Biochemist: The binder covers a face of β-strands and adjoining loops, rich in serine, threonine and alanine, on a BACON domain-containing protein from Bacteroidota.

The target sequence is: MKKSIFTLLMVVTVFVSCKKNSDKKPDNNSRTVRYEITGAFSGPTLMVSYTTATGGTANDPVASLPWTKEITYATNVAAAIVAISGNGGVAGQKVTIVVKRGGSQVGAQIDAVADASGSFSKSAPAIVF

The starting design, a helical minibinder of 76 residues, is: DIYDKVIRKLERLIKSGKITEKEADKFYDAFIDVALTVAEEAKEDDDPEGIKRFLKQGTDFMESHFNQYVYNFLNG

Structure prediction before any mutation:
């Protein structure tokens, strides 16, 4: 038996045991995704694009921040995607996306910062089911 | 081929004077940002039909978002 693999397995086992015993975990089996968008944007158009519960795409105006939406995805939906886009704001304005799966944040928050023309477009990593 | 559709639309908008080349570059960069999100997550493990669904849903998202973002710029 390979001693190096056994030693590595013990280190990995401790991490896994800590995670398993202290538990854990975002539950990545959930089909419920929550989108939370916060920040400030003064331009006339702020839009969120997201995968609908049945696998289409919605592009909704964001009339005010914060904006939130929670969707439980049908089994035919392979992934959930979100993007935030804006025009005509003030350079440096920031909008932030947080994506949660089964109540737990997935990945780092995503910041969208208006450029010199007051525009941005940013997507978060997809949630794959 | 969605990339060709996007490029052709942006070229038409430049030629008609509705957007500048600099604005078109921004729209293309926005489209590529979403396309990379789709591409990075494109693999379904062993399910060829799942891969097809993912690519169709992702391509629909890419196109729908791009078209609406451009529309909002032109009409906002």
């Amino acid at each position: 038996m390979k001693k190096s693999i056994f030693t590595l397995l013990m280190v990995v086992t401790v991490f896994v045991s800590c995670k398993k015993n202290s538990d854990k975990k975002p539950d990545n089996n959930s089909r419920t995704v929550r989108y939370e968008i916060t920040g400030a944007f003064s331009g006339p158009t702020l839009m969120v694009s997201y995968t609908t519960a049945t696998g289409g795409t919605a592009n909704d105006p964001v009339a005010s921040l914060p904006w939130t939406k929670e969707i439980t995805y049908a089994t035919n939906v392979a992934a959930a995607i979100v993007a935030i886009s804006g025009n005509g704001g003030v350079a440096g304005q920031k909008v932030t996306i947080v994506v949660k799966r089964g109540g737990s944040q997935v990945g780092a928050q995503i910041d969208a910062v208006a450029d010199a023309s007051g525009s941005f477009s940013k997507s978060a990593p997809a949630i794959v089911f | 081929d969605i990339y060709d559709k996007v490029i052709r639309k942006l070229e038409r908008l430049i030629k008609s004077g509705k957007i500048t080349e600099k604005e078109a570059d921004k729209f293309y960069d926005a489209f590529i940002d979403v396309a990379l999100t789709v591409a990075e997550e494109a693999k379904e493990d062993d399910d060829p039909e799942g891969i097809k669904r993912f690519l169709k849903q992702g391509t629909d998202f890419m196109e729908s978002h791009f078209n609406q973002y451009v529309y909002n710029f032109l009409n906002g």

How should I read the comparisons?

Structural biologist: The structures are computed, and every statement about binding is a prediction drawn from them, not a measurement. Each trial makes a substitution in the running best binder and is compared with it.

Biochemist: What does F73->L, in helix 3, do?

Structural biologist: The variant is predicted to bind far worse. Leucine still rests against target N87, as phenylalanine does. Elsewhere, binder H65 loses its hydrogen bond to target S85, and binder Q57 trades a bond to the target backbone at N76 for one at A79. A flat ring may suit the N87 amide better than a branched side chain does.

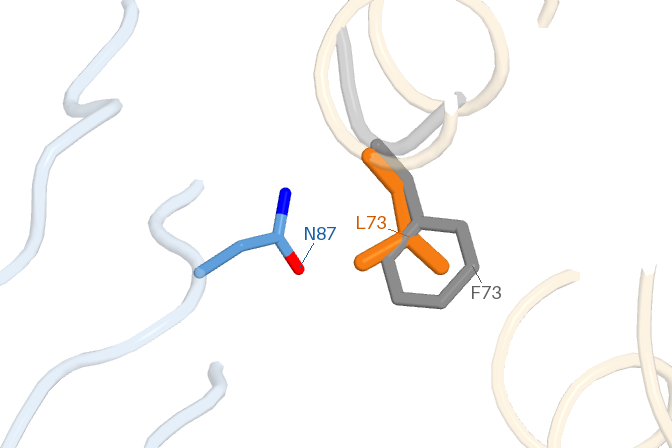
F73->L beside target N87, with the old side chain gray, the new one orange and the target blue. Here and below, any dashes link polar atoms that lie close in one sampled model; the text counts only contacts that most of the models share.

Biochemist: And I2->V, in helix 1?

Structural biologist: Predicted binding is about the same, so the start remains the running best. Neither side chain keeps contact with the target. The bond from binder H65 to target S85 disappears here too, so its loss alone is unlikely to explain the previous trial.

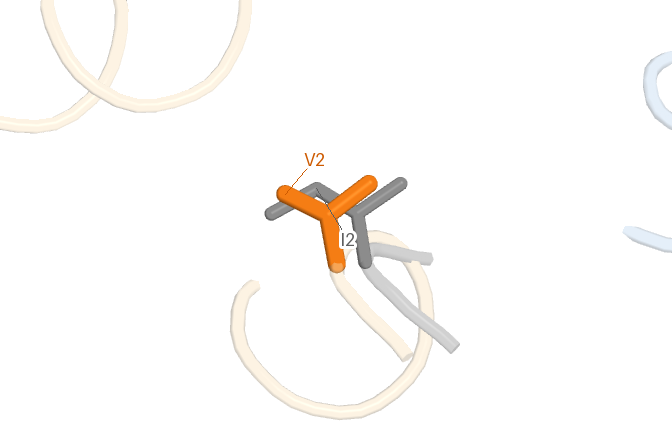
I2->V, with no target residue near enough to draw.

Biochemist: What about S64->D, in helix 3?

Structural biologist: It is predicted to bind worse. Both residues lie against target T57, but serine's hydrogen bond to target N59 gives way to one made through the binder backbone. A small neutral hydroxyl probably fits here more easily than a carboxylate, which is costly to take out of water.

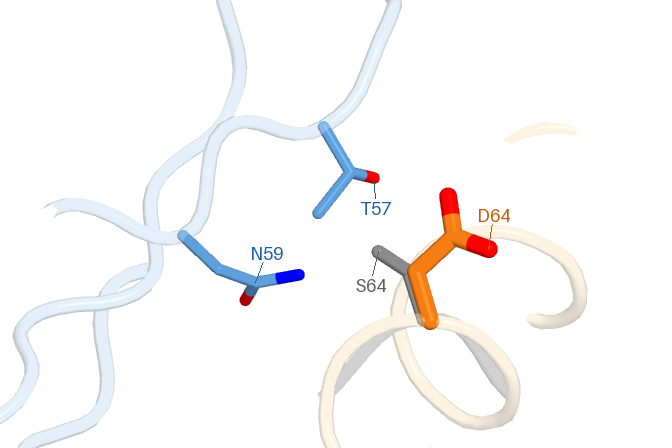
S64->D with target T57 and N59.

Biochemist: How does R53->F fare, earlier in that helix?

Structural biologist: This one is predicted to bind far worse. Arginine donates a hydrogen bond to the target backbone at N76, which a phenyl ring cannot do. That may be the cause, but the variant cannot be placed reliably, so its contacts are unknown.

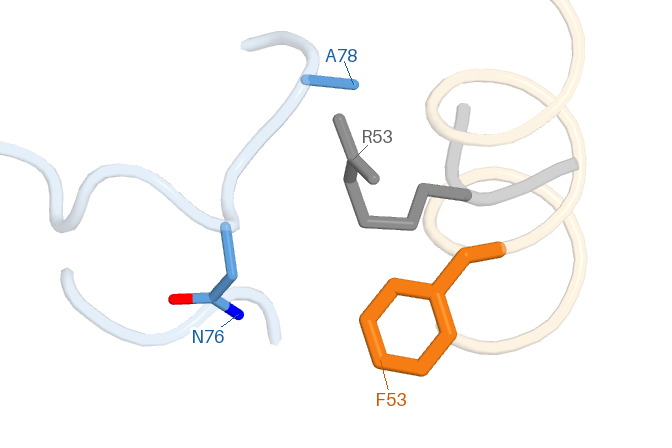
R53->F laid onto the earlier design's pose, with target N76 and A78.

Biochemist: What happens with G76->Q, at the binder's C-terminus?

Structural biologist: The design is predicted to bind better and becomes the running best. Glycine only grazes target P44 and T45, whereas glutamine settles against P44. Having a side chain plausibly lets the binder's tail cover some of the proline ring.

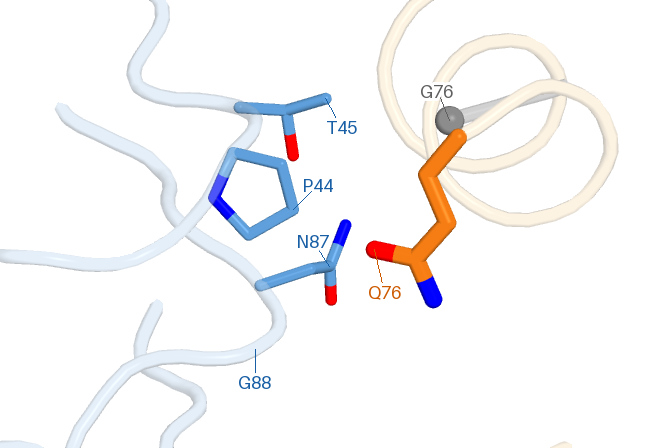
G76->Q with target P44, T45, N87 and G88.

Biochemist: With that glutamine carried forward, what does K26->A in helix 2 do?

Structural biologist: With alanine, the binder is predicted to bind worse. Lysine forms a salt bridge with target D115 and a hydrogen bond with target S117. Alanine keeps neither, which suggests that this target loop favors a long, positively charged partner.

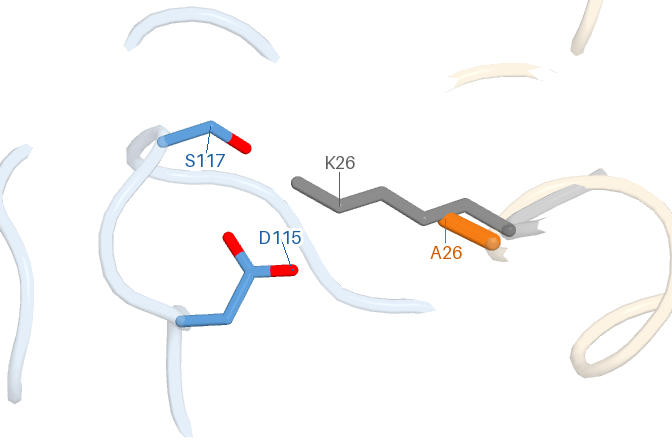
K26->A with target D115 and S117.

Biochemist: And E21->W, in the same helix?

Structural biologist: It too is predicted to bind worse. Glutamate just brushes target K2, and tryptophan finds no lasting partner. The binder shifts, and its L36 loses contact with target V12. The cost may come from that movement, since little direct contact is lost at position 21.

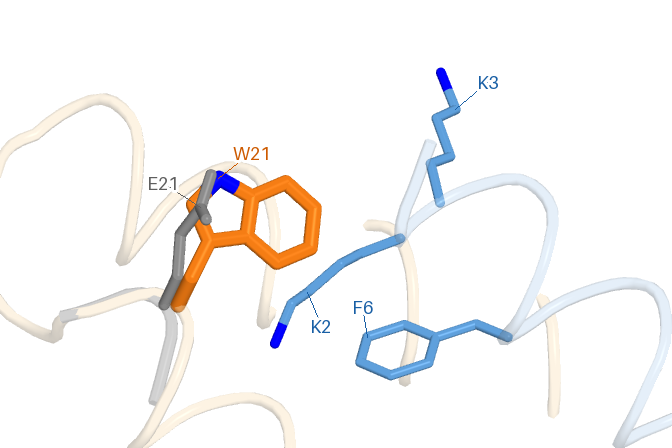
E21->W with target K2, K3 and F6.

Biochemist: Further along helix 2, what about T37->M?

Structural biologist: That variant is predicted to bind far worse. Threonine hydrogen-bonds to target S123 and sits against target P125. Methionine is longer and has no hydroxyl, so it may both crowd the site and forfeit the bond, though there is no dependable model of the complex to confirm this.

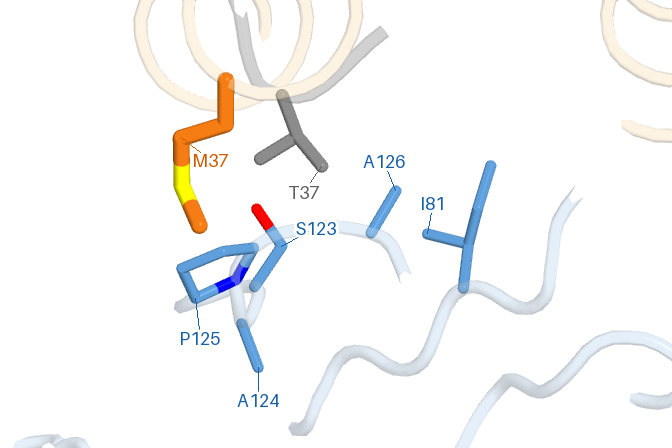
T37->M laid onto the earlier design's pose, with target I81, S123 and P125 among the residues drawn.

Biochemist: What comes of N72->Y, in helix 3?

Structural biologist: Again, the design is predicted to bind far worse. Asparagine lies against target T45, while the tyrosine variant has no convincing placement on the target. The ring may be too large for the space, but that is an inference.

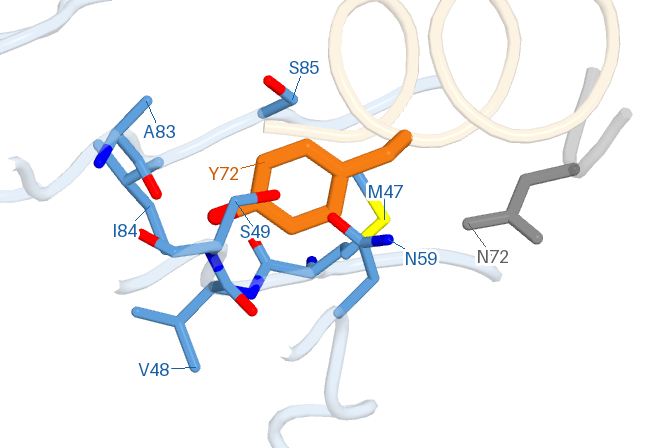
N72->Y laid onto the earlier design's pose, near target residues including M47, S49, N59 and S85.

Biochemist: And F54->W, also in helix 3?

Structural biologist: Predicted binding hardly changes, and phenylalanine stays. Tryptophan keeps the contact with target A79 and also reaches target I81 and A126. However, binder Q57 loses its bond to the target's A78 backbone, and binder F61 leaves target V82. The gains and losses may cancel.

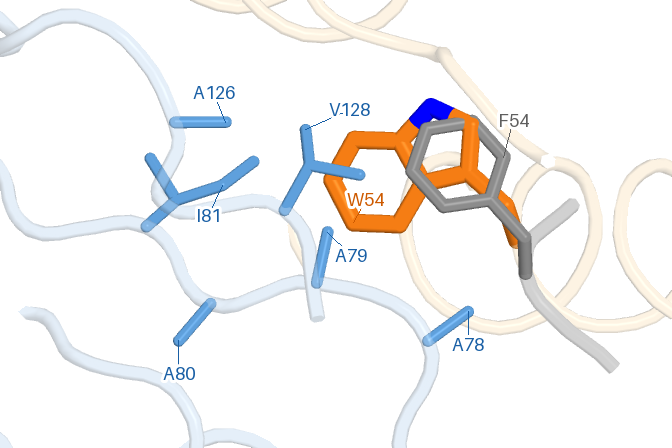
F54->W with target residues including A79, I81 and A126.

Biochemist: What does E41->A do in helix 2?

Structural biologist: It is predicted to bind better, and this becomes the running best. Glutamate presses against target A126, whereas alanine only skims target A79, A126 and V128. The binder shifts, bringing its E44 onto target V128, F54 onto target I81 and Y69 onto target G86. Meanwhile, binder L36 leaves target V12, and F61 leaves target V82 and A83. Removing a bulky, charged group from a nonpolar patch probably lets its neighbors settle more favorably.

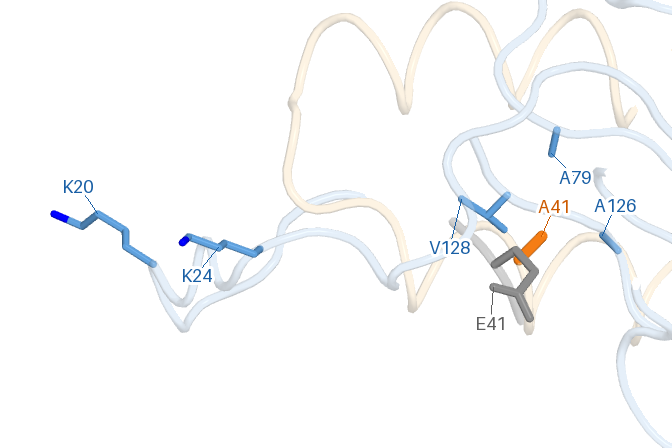
E41->A with target residues including A79, A126 and V128.

Biochemist: On that background, how does the nearby A39->E fare?

Structural biologist: It is predicted to bind about as well and is not kept. Neither alanine nor glutamate engages the target steadily here, which may be why the added charge matters little.

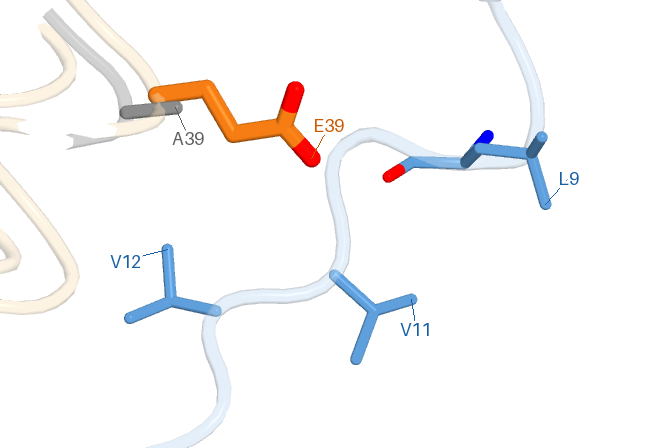
A39->E with target L9, V11 and V12.

Biochemist: Back at position 37, what about T37->F?

Structural biologist: The phenylalanine variant is predicted to bind far worse. Its ring lies along target S123, A124 and P125, but the hydrogen bond to S123 is gone. Binder R53 also stops packing against target N76, and binder Y69 loses its packing and hydrogen bond with target G86. Taken with methionine, this suggests a site suited to a small hydroxyl-bearing residue, although neither trial separates size from hydrogen bonding.

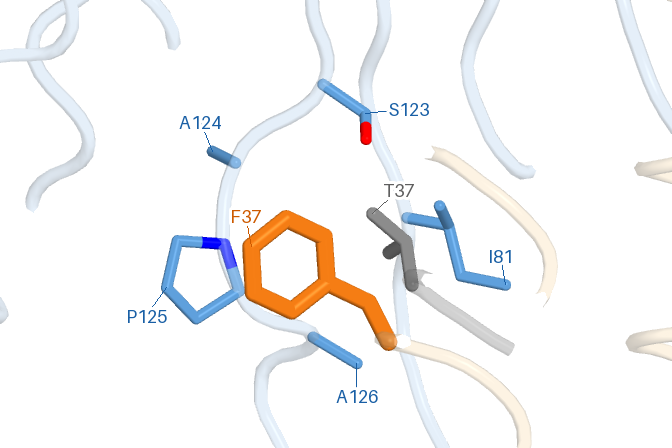
T37->F with target I81 and S123 through A126.

Biochemist: And Y3->W, in helix 1?

Structural biologist: There is little change in predicted binding, so tyrosine stays. Neither ring has a lasting contact with the target.

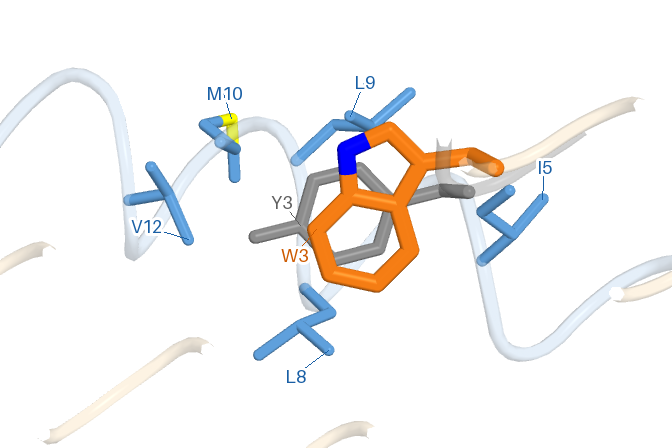
Y3->W with target residues including I5, L8 and L9.

Biochemist: What happens with D45->I, in the loop after helix 2?

Structural biologist: This design is predicted to bind better and takes over as the running best. Aspartate scarcely reaches target A78, while isoleucine nestles against it. Binder K26 also gains packing with target D115, and binder Q57 with target G55. A hydrocarbon side chain is likely a better neighbor than a carboxylate for alanine's methyl group.

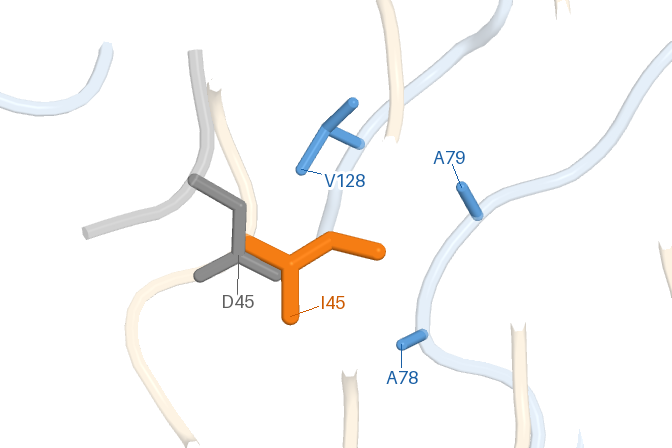
D45->I with target A78, A79 and V128.

Biochemist: With isoleucine in place, what does E11->N in helix 1 do?

Structural biologist: Predicted binding stays level, and glutamate is retained. It rests on target M1, whereas asparagine only grazes target M1 and K2. In the variant, binder Y69 gains a hydrogen bond to target N87, and binder Q76 regains packing with target P44, a contact that comes and goes between models. The M1 contact appears dispensable.

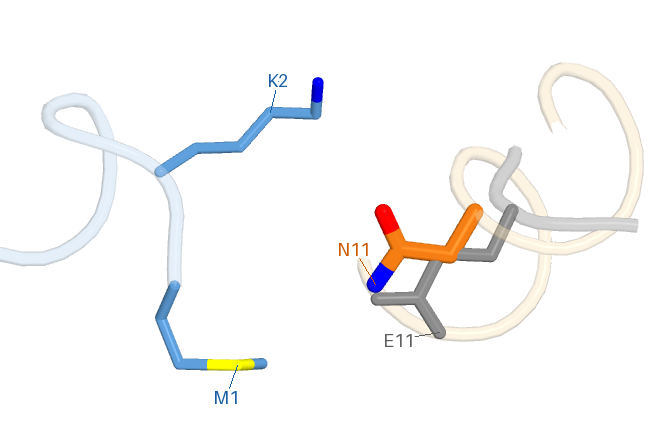
E11->N with target M1 and K2.

Biochemist: How about F73->Y, in helix 3?

Structural biologist: The two are predicted to bind similarly, so phenylalanine remains. Tyrosine also lies against target N87, and the same extra contacts from binder Y69 and Q76 appear. Set beside the leucine trial, this suggests that the aromatic ring matters and the hydroxyl adds little.

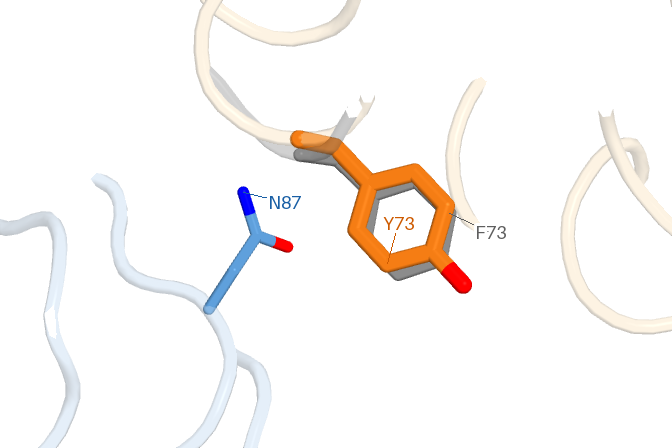
F73->Y beside target N87.

Biochemist: And K43->A, in helix 2?

Structural biologist: Predicted binding is essentially unchanged, and the substitution is not carried forward. Neither residue holds on to the target. Those Y69 and Q76 contacts appear again, while binder K26 loses packing with target D115. Unlike K26, this lysine has no steady partner, which probably makes it expendable.

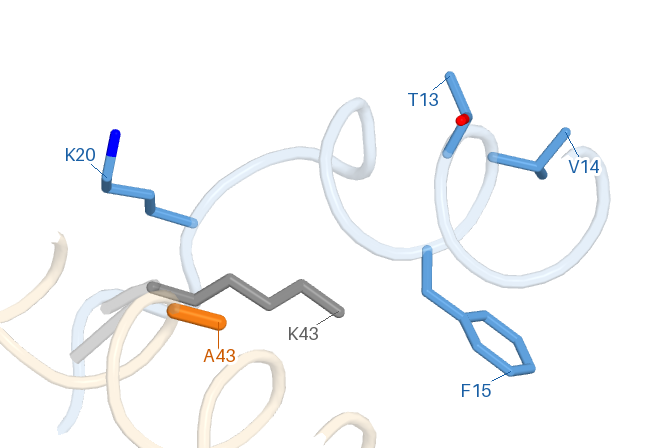
K43->A with target T13, V14, F15 and K20.

Biochemist: Which design ranks highest overall?

Structural biologist: The one carrying E41->A/D45->I/G76->Q, which is predicted to bind far better than the start and has a confidently modeled interface.

Its sequence is: DIYDKVIRKLERLIKSGKITEKEADKFYDAFIDVALTVAEAAKEIDDPEGIKRFLKQGTDFMESHFNQYVYNFLNQ

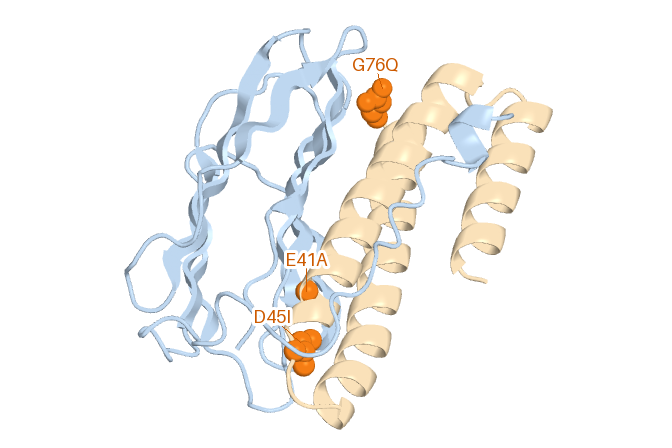
The final complex, with the target pale blue, the binder pale orange and the side chains of E41->A/D45->I/G76->Q as orange spheres.

Biochemist: So what does this target want from a binder?

Structural biologist: The predictions favor helices 2 and 3 lying across its strands and loops. Binder F61 covers target S49, Y50, T57 and I81, while binder H65 and Y69 engage the region around target S85 and S121, and binder D33 hydrogen-bonds to target S123. Those positions are not varied, so their importance is inferred from contacts alone.

Among the varied binder positions, the predictions favor lysine at 26 for target D115, threonine at 37 for target S123, arginine at 53 for the target's N76 backbone, serine at 64 for target N59 and asparagine at 72 for target T45. An aromatic ring suits 73, and either phenylalanine or tryptophan serves at 54. Near the target's nonpolar A78, A79, A126 and V128, they favor alanine at 41 and isoleucine at 45 over acidic residues. At the binder's tail, they prefer glutamine to glycine.

They disfavor bulky replacements at 21, 37 and 72, aspartate at 64, leucine at 73, and removing the basic side chains at 26 and 53. The substitutions tried in helix 1 and at 39 and 43 make little predicted difference.